# Fitting an antibody Fv to a helix-turn-helix protein

This site poses a mixed chemical problem: lysines and arginines lie among acidic and hydrophobic side chains, and any charge a binder covers needs compensation for the water it loses. The target is a DNA-binding helix-turn-helix protein from Dialister micraerophilus, possibly just one domain of it.

Target: MELREIVQHYQDVNRVSQVEIGRRTGLSKEYISKLLRGCYREKISIATLKKLSRGLGVPIEEIIKSVVDNKEETDILLKDRMLDHHRVYTIYEACSDLNDKEVALVIEYAHKLRDKKHGK

Starting Fv: VH: EVHLLESGGNLVQPGGSLRLSCAASGFTFKNSTMSWVRQAPGKGLEWVSGVFKKQGATDYADAVKGRFTITRDNSKNTLYLQMNSLRAEDTAIYYCAKDSGAFFLNLRFSWGQGTLVTVSS VL: DIQMTQSPSSLSASVGDRVTITCQASQDIDDNLAWYQQKPGKAPELRIYDASKLKTGVPSRFSGSGSGTDFTFTISSLQPEDIATYYCQQDIFSPYTFGPGTKVDIK

Computed backbone of the complex, before any changes:
């Protein structure tokens, strides 16, 4: 799946504007517009790849595979330690000010979301 | 080794047309993002147009939108720039450029030698 | 479109001097910035990519730093062969705009 298709799918499923995708990724609306038009290089910085992964809720390896056609190059990019922890760190930061009871509610809600997907 | 050779630069009158060619070798042409960059005499670099990935999307600088068309012919490993409605401010050396691939560890970025376009009465 | 500025427009320095050039983007481009060297009568050559990463084969006296909107290019010890015009370019999205250039000369 090409990066353009990943972004288009996200937009269609979530029913959000290019401006809102820009806000969720931390990227400009102009860049989101270029992505949807297929106007992007295969050279995308690690910082931008992380923003795309975090904002679209797509594993970084899938973002990398969408622009890189070579498995060896993909494996080299994925060895960057900072890429391996982005999702876990994001959840950690969101919960950092919560007490134990509040954390338990977050965990319970996560289980409910998982059970809802399974129960479909 | 990457090799890019531009041709087709000439003297043309305002309002005229010209087609630039860039013959490419030494890399997988169809998988590369290619662009045209120009430099007016004594001035800086200006990105003009690009064709992205295989035979994907194209984009243009505002100054040339609607007048210039970038195309590529993967069977001939050749990049083209069709320039219509030429103006004096289009006078420049036009470079064909291969952008880097996805590998940032060993970028193989290349420019041709350029071809001169002069738009004058 | 993203506008790029550079400072200074020109400079003269002695062999062995430290040279610093700055570049600013009109909006946040993360580290999507390249530095090119153009010698008279030649096509530009890439020196720095992703703001701070040295292209393979480029001498270690060249370096780059910055992220967001403010970027710096440094030649730690200027050599005669470094006489050139230097351009920054944002490469986050098209049109991939260049800075106006900085001409570097030897005194």
């Amino acid at each position: 799946m090409e990066l353009r298709e990943i972004v288009q799918h996200y937009q269609d499923v979530n029913r959000v504007s290019q401006v809102e995708i820009g806000r969720r990724t931390g990227l400009s609306k102009e860049y989101i517009s270029k992505l949807l038009r297929g106007c992007y290089r295969e050279k995308i910085s690690i910082a931008t790849l992380k923003k795309l992964s975090r904002g679209l809720g797509v594993p970084i390896e899938e973002i990398i595979k969408s622009v890189v056609d070579n498995k060896e190059e993909t494996d080299i990019l994925l060895k960057d330690r900072m890429l391996d922890h982005h999702r876990v760190y994001t959840i950690y930061e969101a919960c950092s000010d919560l007490n134990d009871k509040e954390v338990a509610l977050v965990i319970e809600y996560a289980h409910k979301l998982r059970d809802k997907k399974h129960g479909k | 080794e990457v090799h890019l050779l531009e041709s087709g630069g000439n003297l043309v009158q305002p309002g005229g047309s010209l087609r630039l060619s860039c013959a490419a070798s030494g890399f997988t042409f169809k998988n590369s993002t290619m662009s045209w960059v120009r430099q007016a005499p004594g001035k800086g670099l200006e990105w003009v147009s690009g064709v992205f990935k295989k035979q994907g999307a194209t984009d243009y600088a505002d100054a040339v939108k609607g007048r210039f068309t970038i195309t590529r012919d993967n069977s001939k490993n050749t990049l083209y720039l069709q320039m219509n409605s030429l103006r004096a401010e289009d006078t420049a050396i036009y470079y064909c450029a291969k952008d880097s691939g996805a590998f940032f560890l060993n970028l193989r970025f290349s420019w041709g030698q350029g071809t001169l376009v002069t738009v004058s009465s | 479109d993203i506008q790029m500025t550079q400072s200074p427009s020109s400079l003269s320095a002695s062999v062995g001097d430290r040279v610093t050039i700055t570049c600013q983007a009109s909006q946040d481009i993360d580290d999507n910035l390249a530095w090119y060297q153009q010698k008279p009568g030649k096509a530009p050559e890439l020196r720095i990519y992703d703001a701070s990463k040295l292209k393979t084969g480029v001498p270690s006296r060249f370096s780059g730093s910055g992220s967001g909107t403010d970027f710096t290019f440094t030649i730690s010890s200027l050599q005669p062969e470094d006489i050139a015009t230097y351009y920054c370019q944002q490469d986050i999205f098209s049109p991939y705009t260049f800075g106006p250039g900085t001409k570097v000369d030897i005194k």

Every structure and binding outcome here is a computational prediction, not a measurement. Numbering is sequential along each chain. Binder residues are marked VH or VL, and unmarked residues belong to the target. Each variant is compared with the baseline, the best design so far.

## VH p.Thr33Gly, VH p.Asp59Gly, VL p.Asp91Tyr

Problem: What follows from two glycines and a tyrosine across CDR-H1, H2 and L3?

Solution: The variant is predicted to weaken binding greatly. No reliable pose emerges. In the baseline, VH Asp59 pairs with target Lys34 and Arg37, VL Asp91 pairs with Arg41 and Lys43, and VH Thr33 grazes Arg41. Losing both acids may leave this basic patch uncompensated.

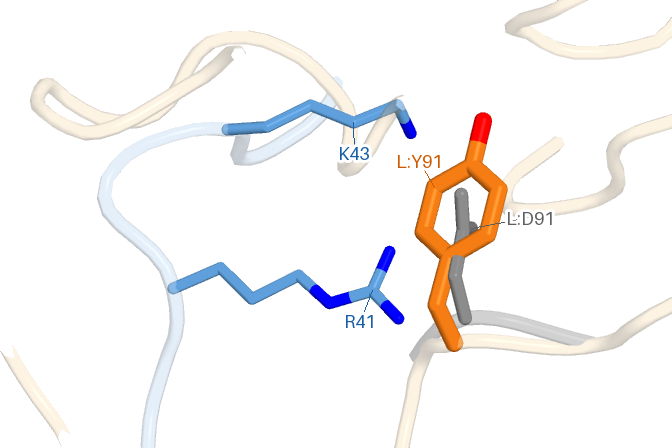
VL p.Asp91Tyr is overlaid on the baseline pose near Arg41 and Lys43, with the old side chain gray, the new orange and target residues blue. These views use one predicted model apiece and draw its polar contacts as dashes; the text follows the consensus of the predictions, so the two can differ.

## VH p.Phe103Arg, VL p.Gln27Ser, VL p.Ile92Leu

Problem: How does a charge in CDR-H3 combine with changes in L1 and L3?

Solution: Predicted binding hardly changes. VH Arg103 only brushes target Asp80, where phenylalanine had no steady partner. VL Ser27 gives up marginal contacts, and VL Leu92 rests on Tyr31 as isoleucine did.

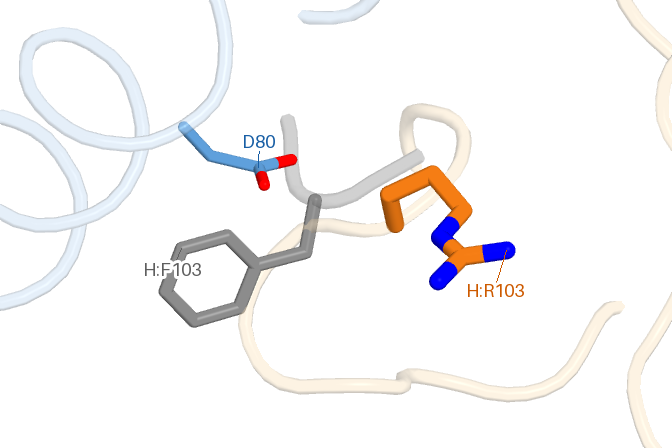
VH p.Phe103Arg is shown near target Asp80.

## VH p.Lys54Arg, VL p.Phe93Met

Problem: What do a different base in CDR-H2 and a flexible side chain in L3 do?

Solution: Together they are predicted to strengthen binding, and both enter the baseline. VH Lys54 barely reached target Asp69; arginine packs against Tyr40 and forms a salt bridge with Glu2, though near the like-charged Arg4. VL Met93 keeps phenylalanine's contacts with Glu30, Tyr31 and Lys34. Arginine's broad, flat end may help, but neither mutation is tested alone.

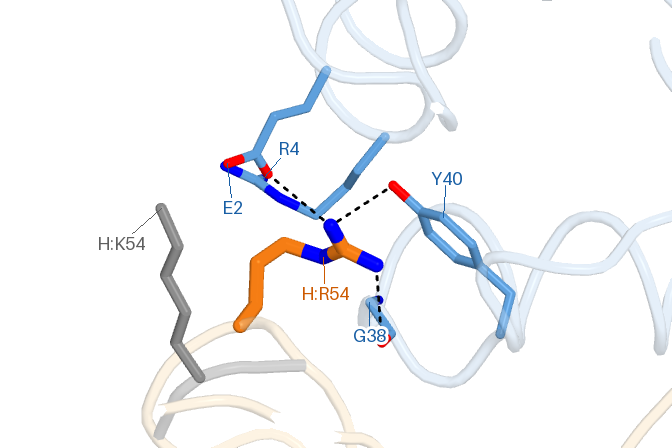
VH p.Lys54Arg is shown with target Glu2, Arg4, Gly38 and Tyr40.

## VH p.Arg108Lys, VL p.Pro95Trp

Problem: What comes of exchanging a CDR-H3 base and an L3 proline?

Solution: This pair is predicted to destabilize the complex severely. No dependable pose remains, yet VH Arg108 had no steady contact and VL Pro95 only grazed target Lys34. Proline may hold L3 in a shape that tryptophan disrupts.

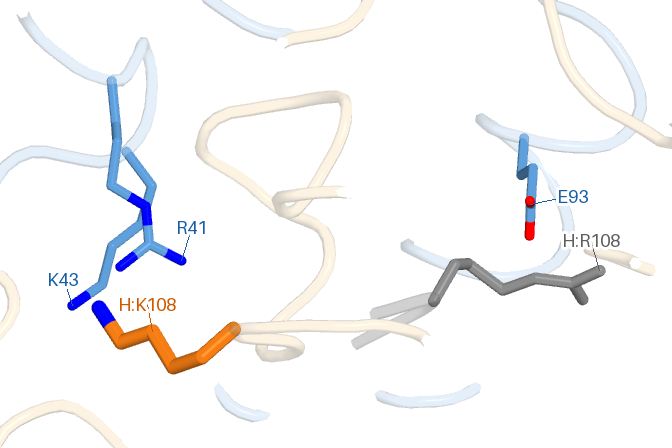
VH p.Arg108Lys is overlaid on the baseline pose near target Arg41, Lys43 and Glu93.

## VH p.Ser100Met, VL p.Leu54Phe

Problem: How do larger side chains fare in CDR-H3 and L2?

Solution: The complex is predicted to be about as stable as before. VH Met100 packs on target Lys43, which serine merely skimmed, and VL Phe54 just reaches His86. These additions bring no evident gain.

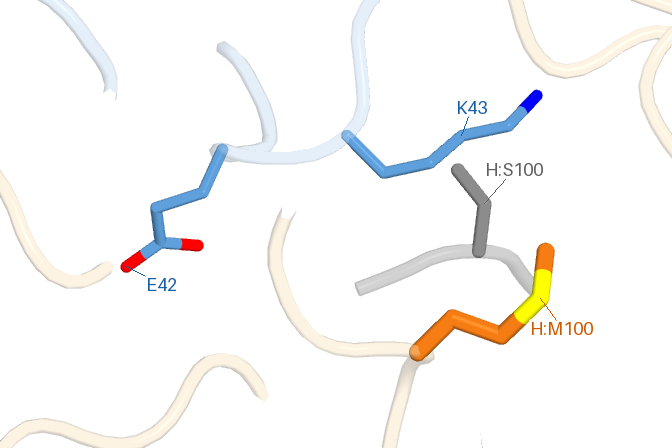
VH p.Ser100Met is shown beside target Glu42 and Lys43.

## VH p.Arg54Lys, VH p.Asp99Ser

Problem: What happens with lysine back in CDR-H2 and serine in H3?

Solution: The combination is predicted to weaken binding. VH Lys54 trades the salt bridge to target Glu2 for one to Asp69. VH Ser99 scarcely meets Arg41, probably because it is too small and neutral to replace aspartate's packing and charge pairing.

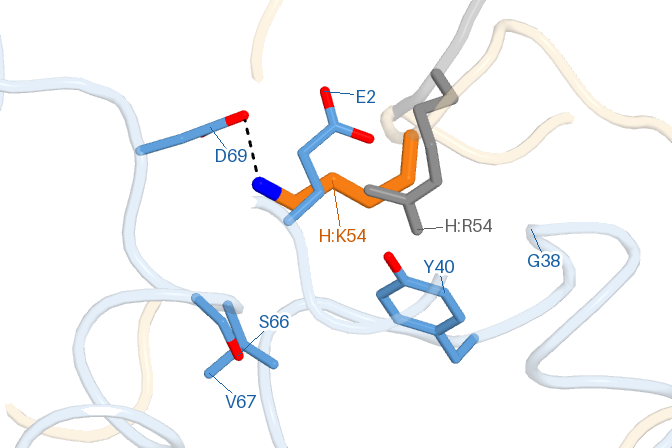
VH p.Arg54Lys is shown with target Glu2, Tyr40 and Asp69.

## VH p.Thr28Asn, VL p.Pro95Thr

Problem: What is the effect of these polar residues in CDR-H1 and L3?

Solution: They are predicted to destabilize the complex. Neither holds a steady contact, but the pose shifts, and VL Asp28 loses its salt bridge to target Lys51. This again suggests, without isolating it, a shaping role for VL Pro95.

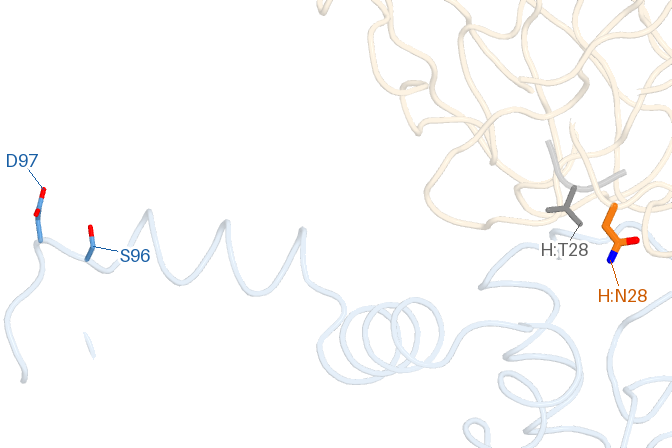
VH p.Thr28Asn is shown near target Ser96 and Asp97.

## VH p.Phe104Leu, VH p.Arg108Thr

Problem: How does CDR-H3 respond to two smaller side chains?

Solution: Binding is predicted to stay level. VH Leu104 loses phenylalanine's packing on target Ile76 and Leu77, and VH 108 remains unengaged. Neither original side chain seems essential here.

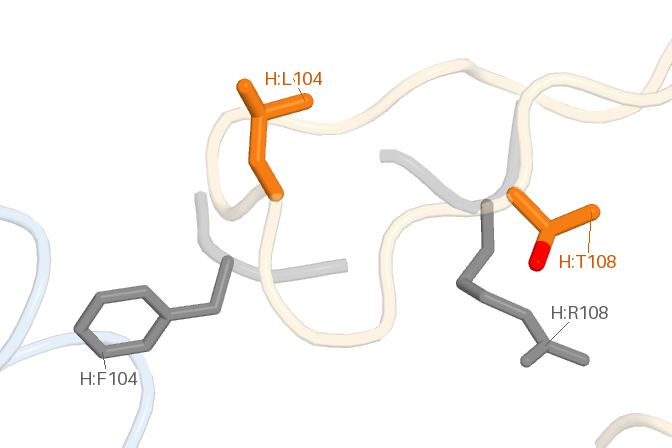
VH p.Phe104Leu and p.Arg108Thr are shown with no target residue close enough to draw.

## VH p.Thr58Lys, VH p.Phe109Tyr, VL p.Asp30Glu

Problem: What do an added base, an added hydroxyl and a longer acid do in CDR-H2, H3 and L1?

Solution: The prediction shows little change in binding. VH 58 still hydrogen-bonds to target Arg37 through its backbone, which needs no particular side chain. VL Glu30 keeps the Lys51 salt bridge and adds a hydrogen bond to Ser45, while VL Asp31 loses its own. VH Tyr109 only grazes Arg41.

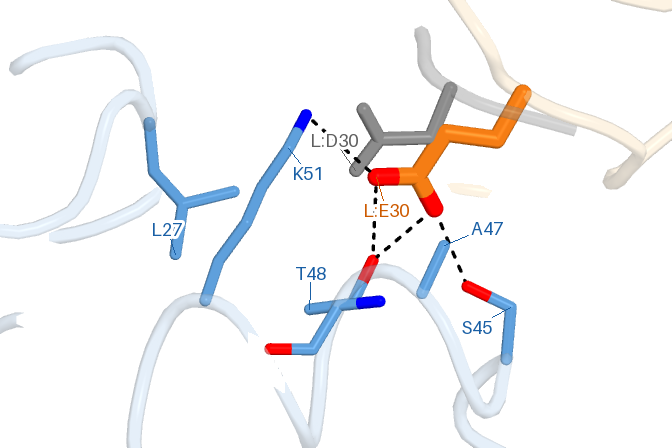
VL p.Asp30Glu is shown with target Ser45, Ala47, Thr48 and Lys51.

## VH p.Phe103Tyr, VH p.Phe104Leu, VH p.Asn106Pro

Problem: What results from remodelling the middle of CDR-H3?

Solution: Predicted stability is essentially unchanged. VH Tyr103 extends phenylalanine's packing on target Leu77 to Ile44, Ile46, Leu49, Val67 and Val68, and hydrogen-bonds to the Ile44 backbone. VH Leu104 meets Glu73 and Ile76, while VH Pro106 stays unengaged. Losses elsewhere, including VH Asp99's packing on Arg41, may offset the gains.

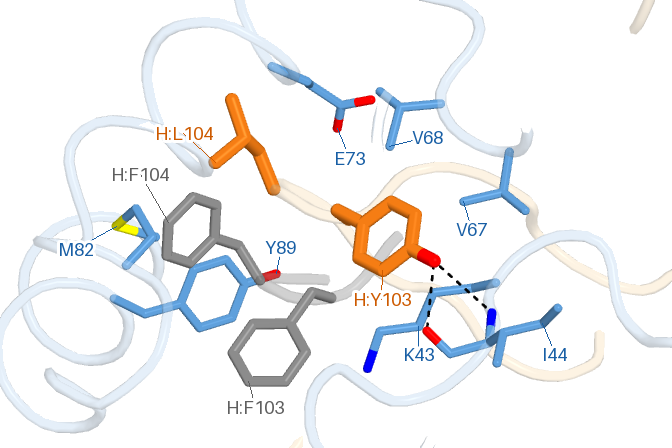
VH p.Phe103Tyr and p.Phe104Leu are shown with target Lys43, Ile44, Val68 and Glu73.

## VH p.Arg54Tyr, VL p.Ser94Gly

Problem: How do a ring in CDR-H2 and a glycine in L3 fare?

Solution: The variant is predicted to bind much like the baseline. VH Tyr54 packs on target Glu2, Gly38 and Tyr40 without a salt bridge, so a flat surface may serve as well as charge. VL Gly94 retains its backbone hydrogen bond to Lys34, though the pose shifts and bonds to Arg37 are lost.

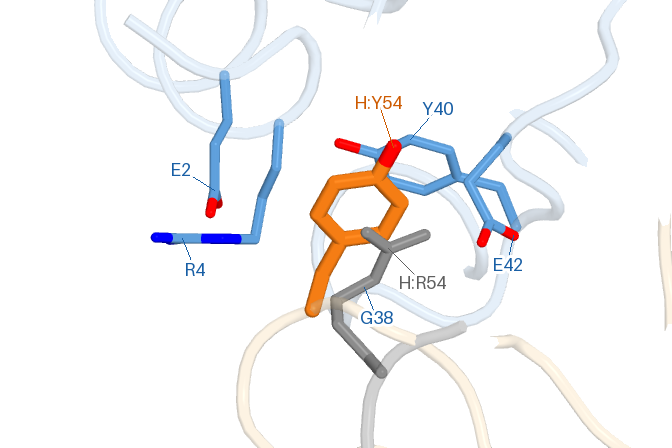
VH p.Arg54Tyr is shown with target Glu2, Gly38 and Tyr40.

## VH p.Phe104Tyr, VL p.Asp30Ala, VL p.Tyr96His

Problem: What follows from two ring exchanges in CDR-H3 and L3, plus an alanine in L1?

Solution: These mutations are predicted to weaken binding sharply. VL Ala30 cannot keep aspartate's hydrogen bond to target Thr48 or salt bridge to Lys51. VH Tyr104 largely leaves Ile76 and Leu77, while VL His96 still packs on Arg41. The missing acid is a plausible cause, though not an isolated one.

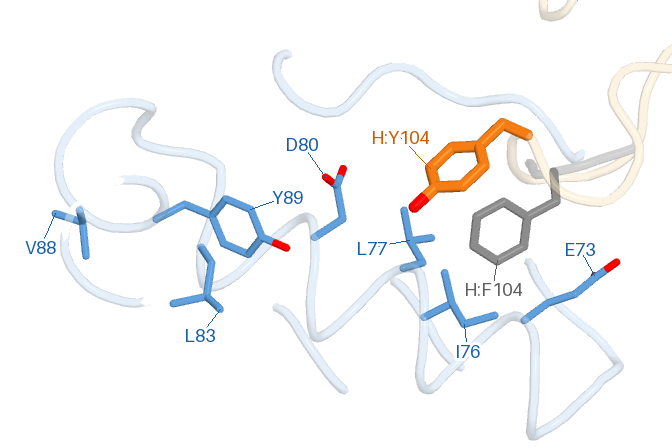
VH p.Phe104Tyr is shown near target Glu73, Ile76 and Leu77.

## VH p.Asp99Asn, VH p.Phe104Tyr, VL p.Asp91Asn

Problem: What happens when acids in CDR-H3 and L3 become amides and an H3 ring gains a hydroxyl?

Solution: The set is predicted to destabilize the complex. VH Asn99 lets go of target Arg41, and VL Asn91 offers it hydrogen bonds in place of salt bridges to Arg41 and Lys43. VH Tyr104 moves from Ile76 to Lys43, keeping Leu77. Amides resemble acids in shape but probably compensate Arg41's charge poorly.

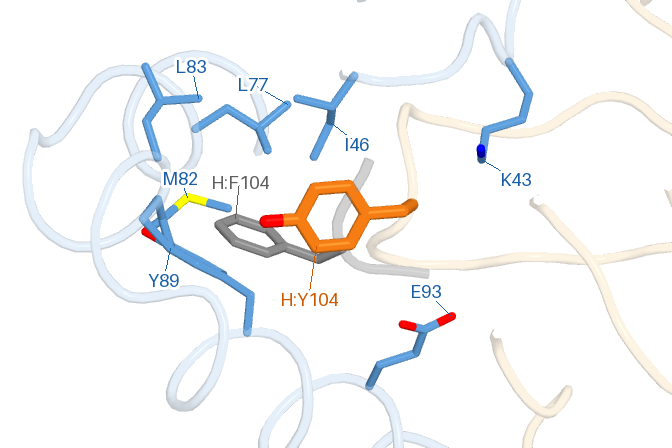
VH p.Phe104Tyr is shown with target Lys43, Ile46 and Leu77.

## VH p.Asp99Glu, VH p.Leu107Arg

Problem: How do a longer acid and a new base behave in CDR-H3?

Solution: No clear change in binding is predicted. VH Glu99 keeps the salt bridge to target Arg41. Previously unengaged, VH 107 now hydrogen-bonds to the Lys43 backbone but brings positive charge near Arg41. The pose shifts, and Lys43 loses its salt bridges to VL Asp50 and VL Asp91, perhaps cancelling any gain.

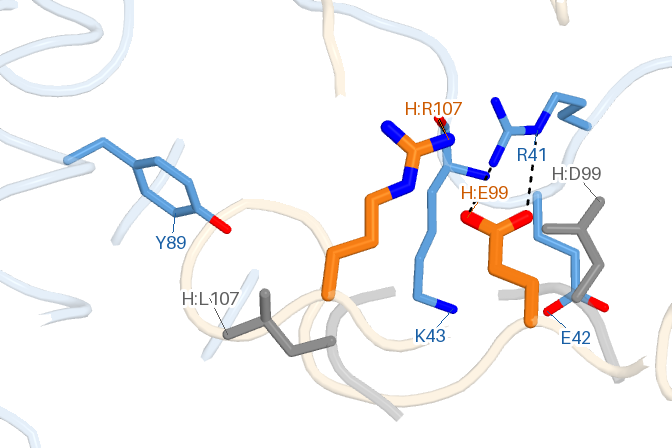
VH p.Asp99Glu and p.Leu107Arg are shown with target Arg41, Glu42 and Lys43.

## VH p.Asn106Ser, VL p.Asp28Asn

Problem: What do these small polar exchanges in CDR-H3 and L1 do?

Solution: Predicted binding holds roughly steady. VH 106 stays out of contact, and VL Asn28 gives up the salt bridge to target Lys51, perhaps affordably because VL Asp30 also pairs with that lysine.

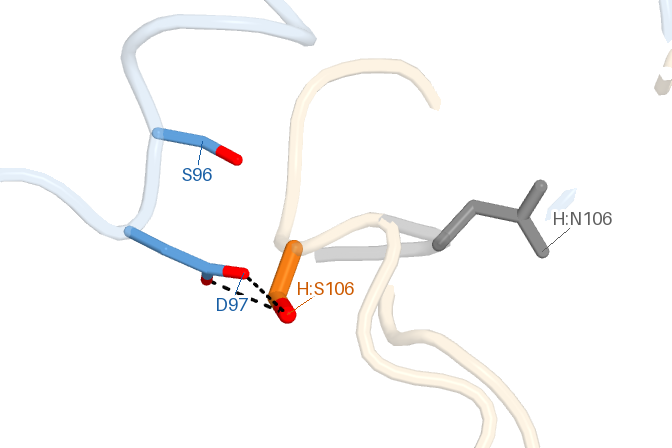
VH p.Asn106Ser is shown near target Ser96 and Asp97.

## VH p.Asp99Tyr, VH p.Phe103Tyr, VL p.Ile92Phe

Problem: What comes of these aromatic residues in CDR-H3 and L3?

Solution: They are predicted to stabilize the complex, and all three join the baseline. VH Tyr99 loses the salt bridge but packs on target Arg41; a ring may cover arginine as serine and asparagine cannot. VH Tyr103 again packs among Ile44, Ile46, Val68 and Leu77 and hydrogen-bonds to the Ile44 backbone. VL Phe92 keeps the Tyr31 contact. Since VH Tyr103 earlier came with no net gain, the credit belongs to the combination.

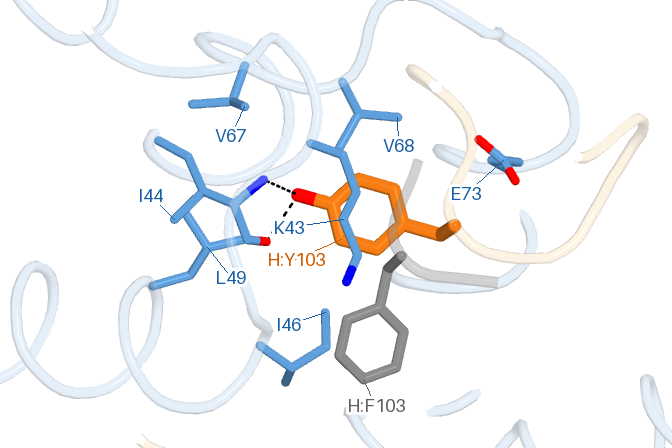
VH p.Phe103Tyr is shown with target Lys43, Ile44, Ile46, Val68 and Glu73.

## The resulting design

The best design carries VH p.Lys54Arg, p.Asp99Tyr and p.Phe103Tyr with VL p.Ile92Phe and p.Phe93Met. It is predicted to bind far more strongly than the starting Fv, with a confidently modelled interface.

Final Fv: VH: EVHLLESGGNLVQPGGSLRLSCAASGFTFKNSTMSWVRQAPGKGLEWVSGVFKRQGATDYADAVKGRFTITRDNSKNTLYLQMNSLRAEDTAIYYCAKYSGAYFLNLRFSWGQGTLVTVSS VL: DIQMTQSPSSLSASVGDRVTITCQASQDIDDNLAWYQQKPGKAPELRIYDASKLKTGVPSRFSGSGSGTDFTFTISSLQPEDIATYYCQQDFMSPYTFGPGTKVDIK

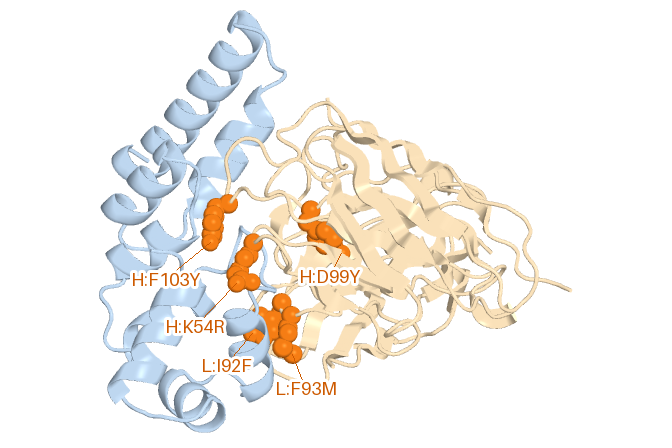
The final complex shows the target in pale blue, the binder in pale orange and the changed side chains as orange spheres.

## What this target wants

The predictions favor acids facing the target's basic residues: VH Asp59 at Lys34 and Arg37, VL Asp91 at Arg41, VL Asp50 at Lys43, and aspartate or glutamate at VL 30 for Lys51. With VL Asp91 retained, VH 99 can meet Arg41 with either an acid or tyrosine.

They also favor tyrosine at VH 103, pairing hydrophobic packing with a hydrogen bond to the Ile44 backbone, nonpolar residues at VL 92 and 93 against Tyr31, and arginine or tyrosine at VH 54 near Gly38.

Although every variant changes several positions, the predictions argue against stripping the acids at VH 59, VL 30 and VL 91, placing serine or asparagine at VH 99, introducing tyrosine at VH 104, or replacing VL Pro95.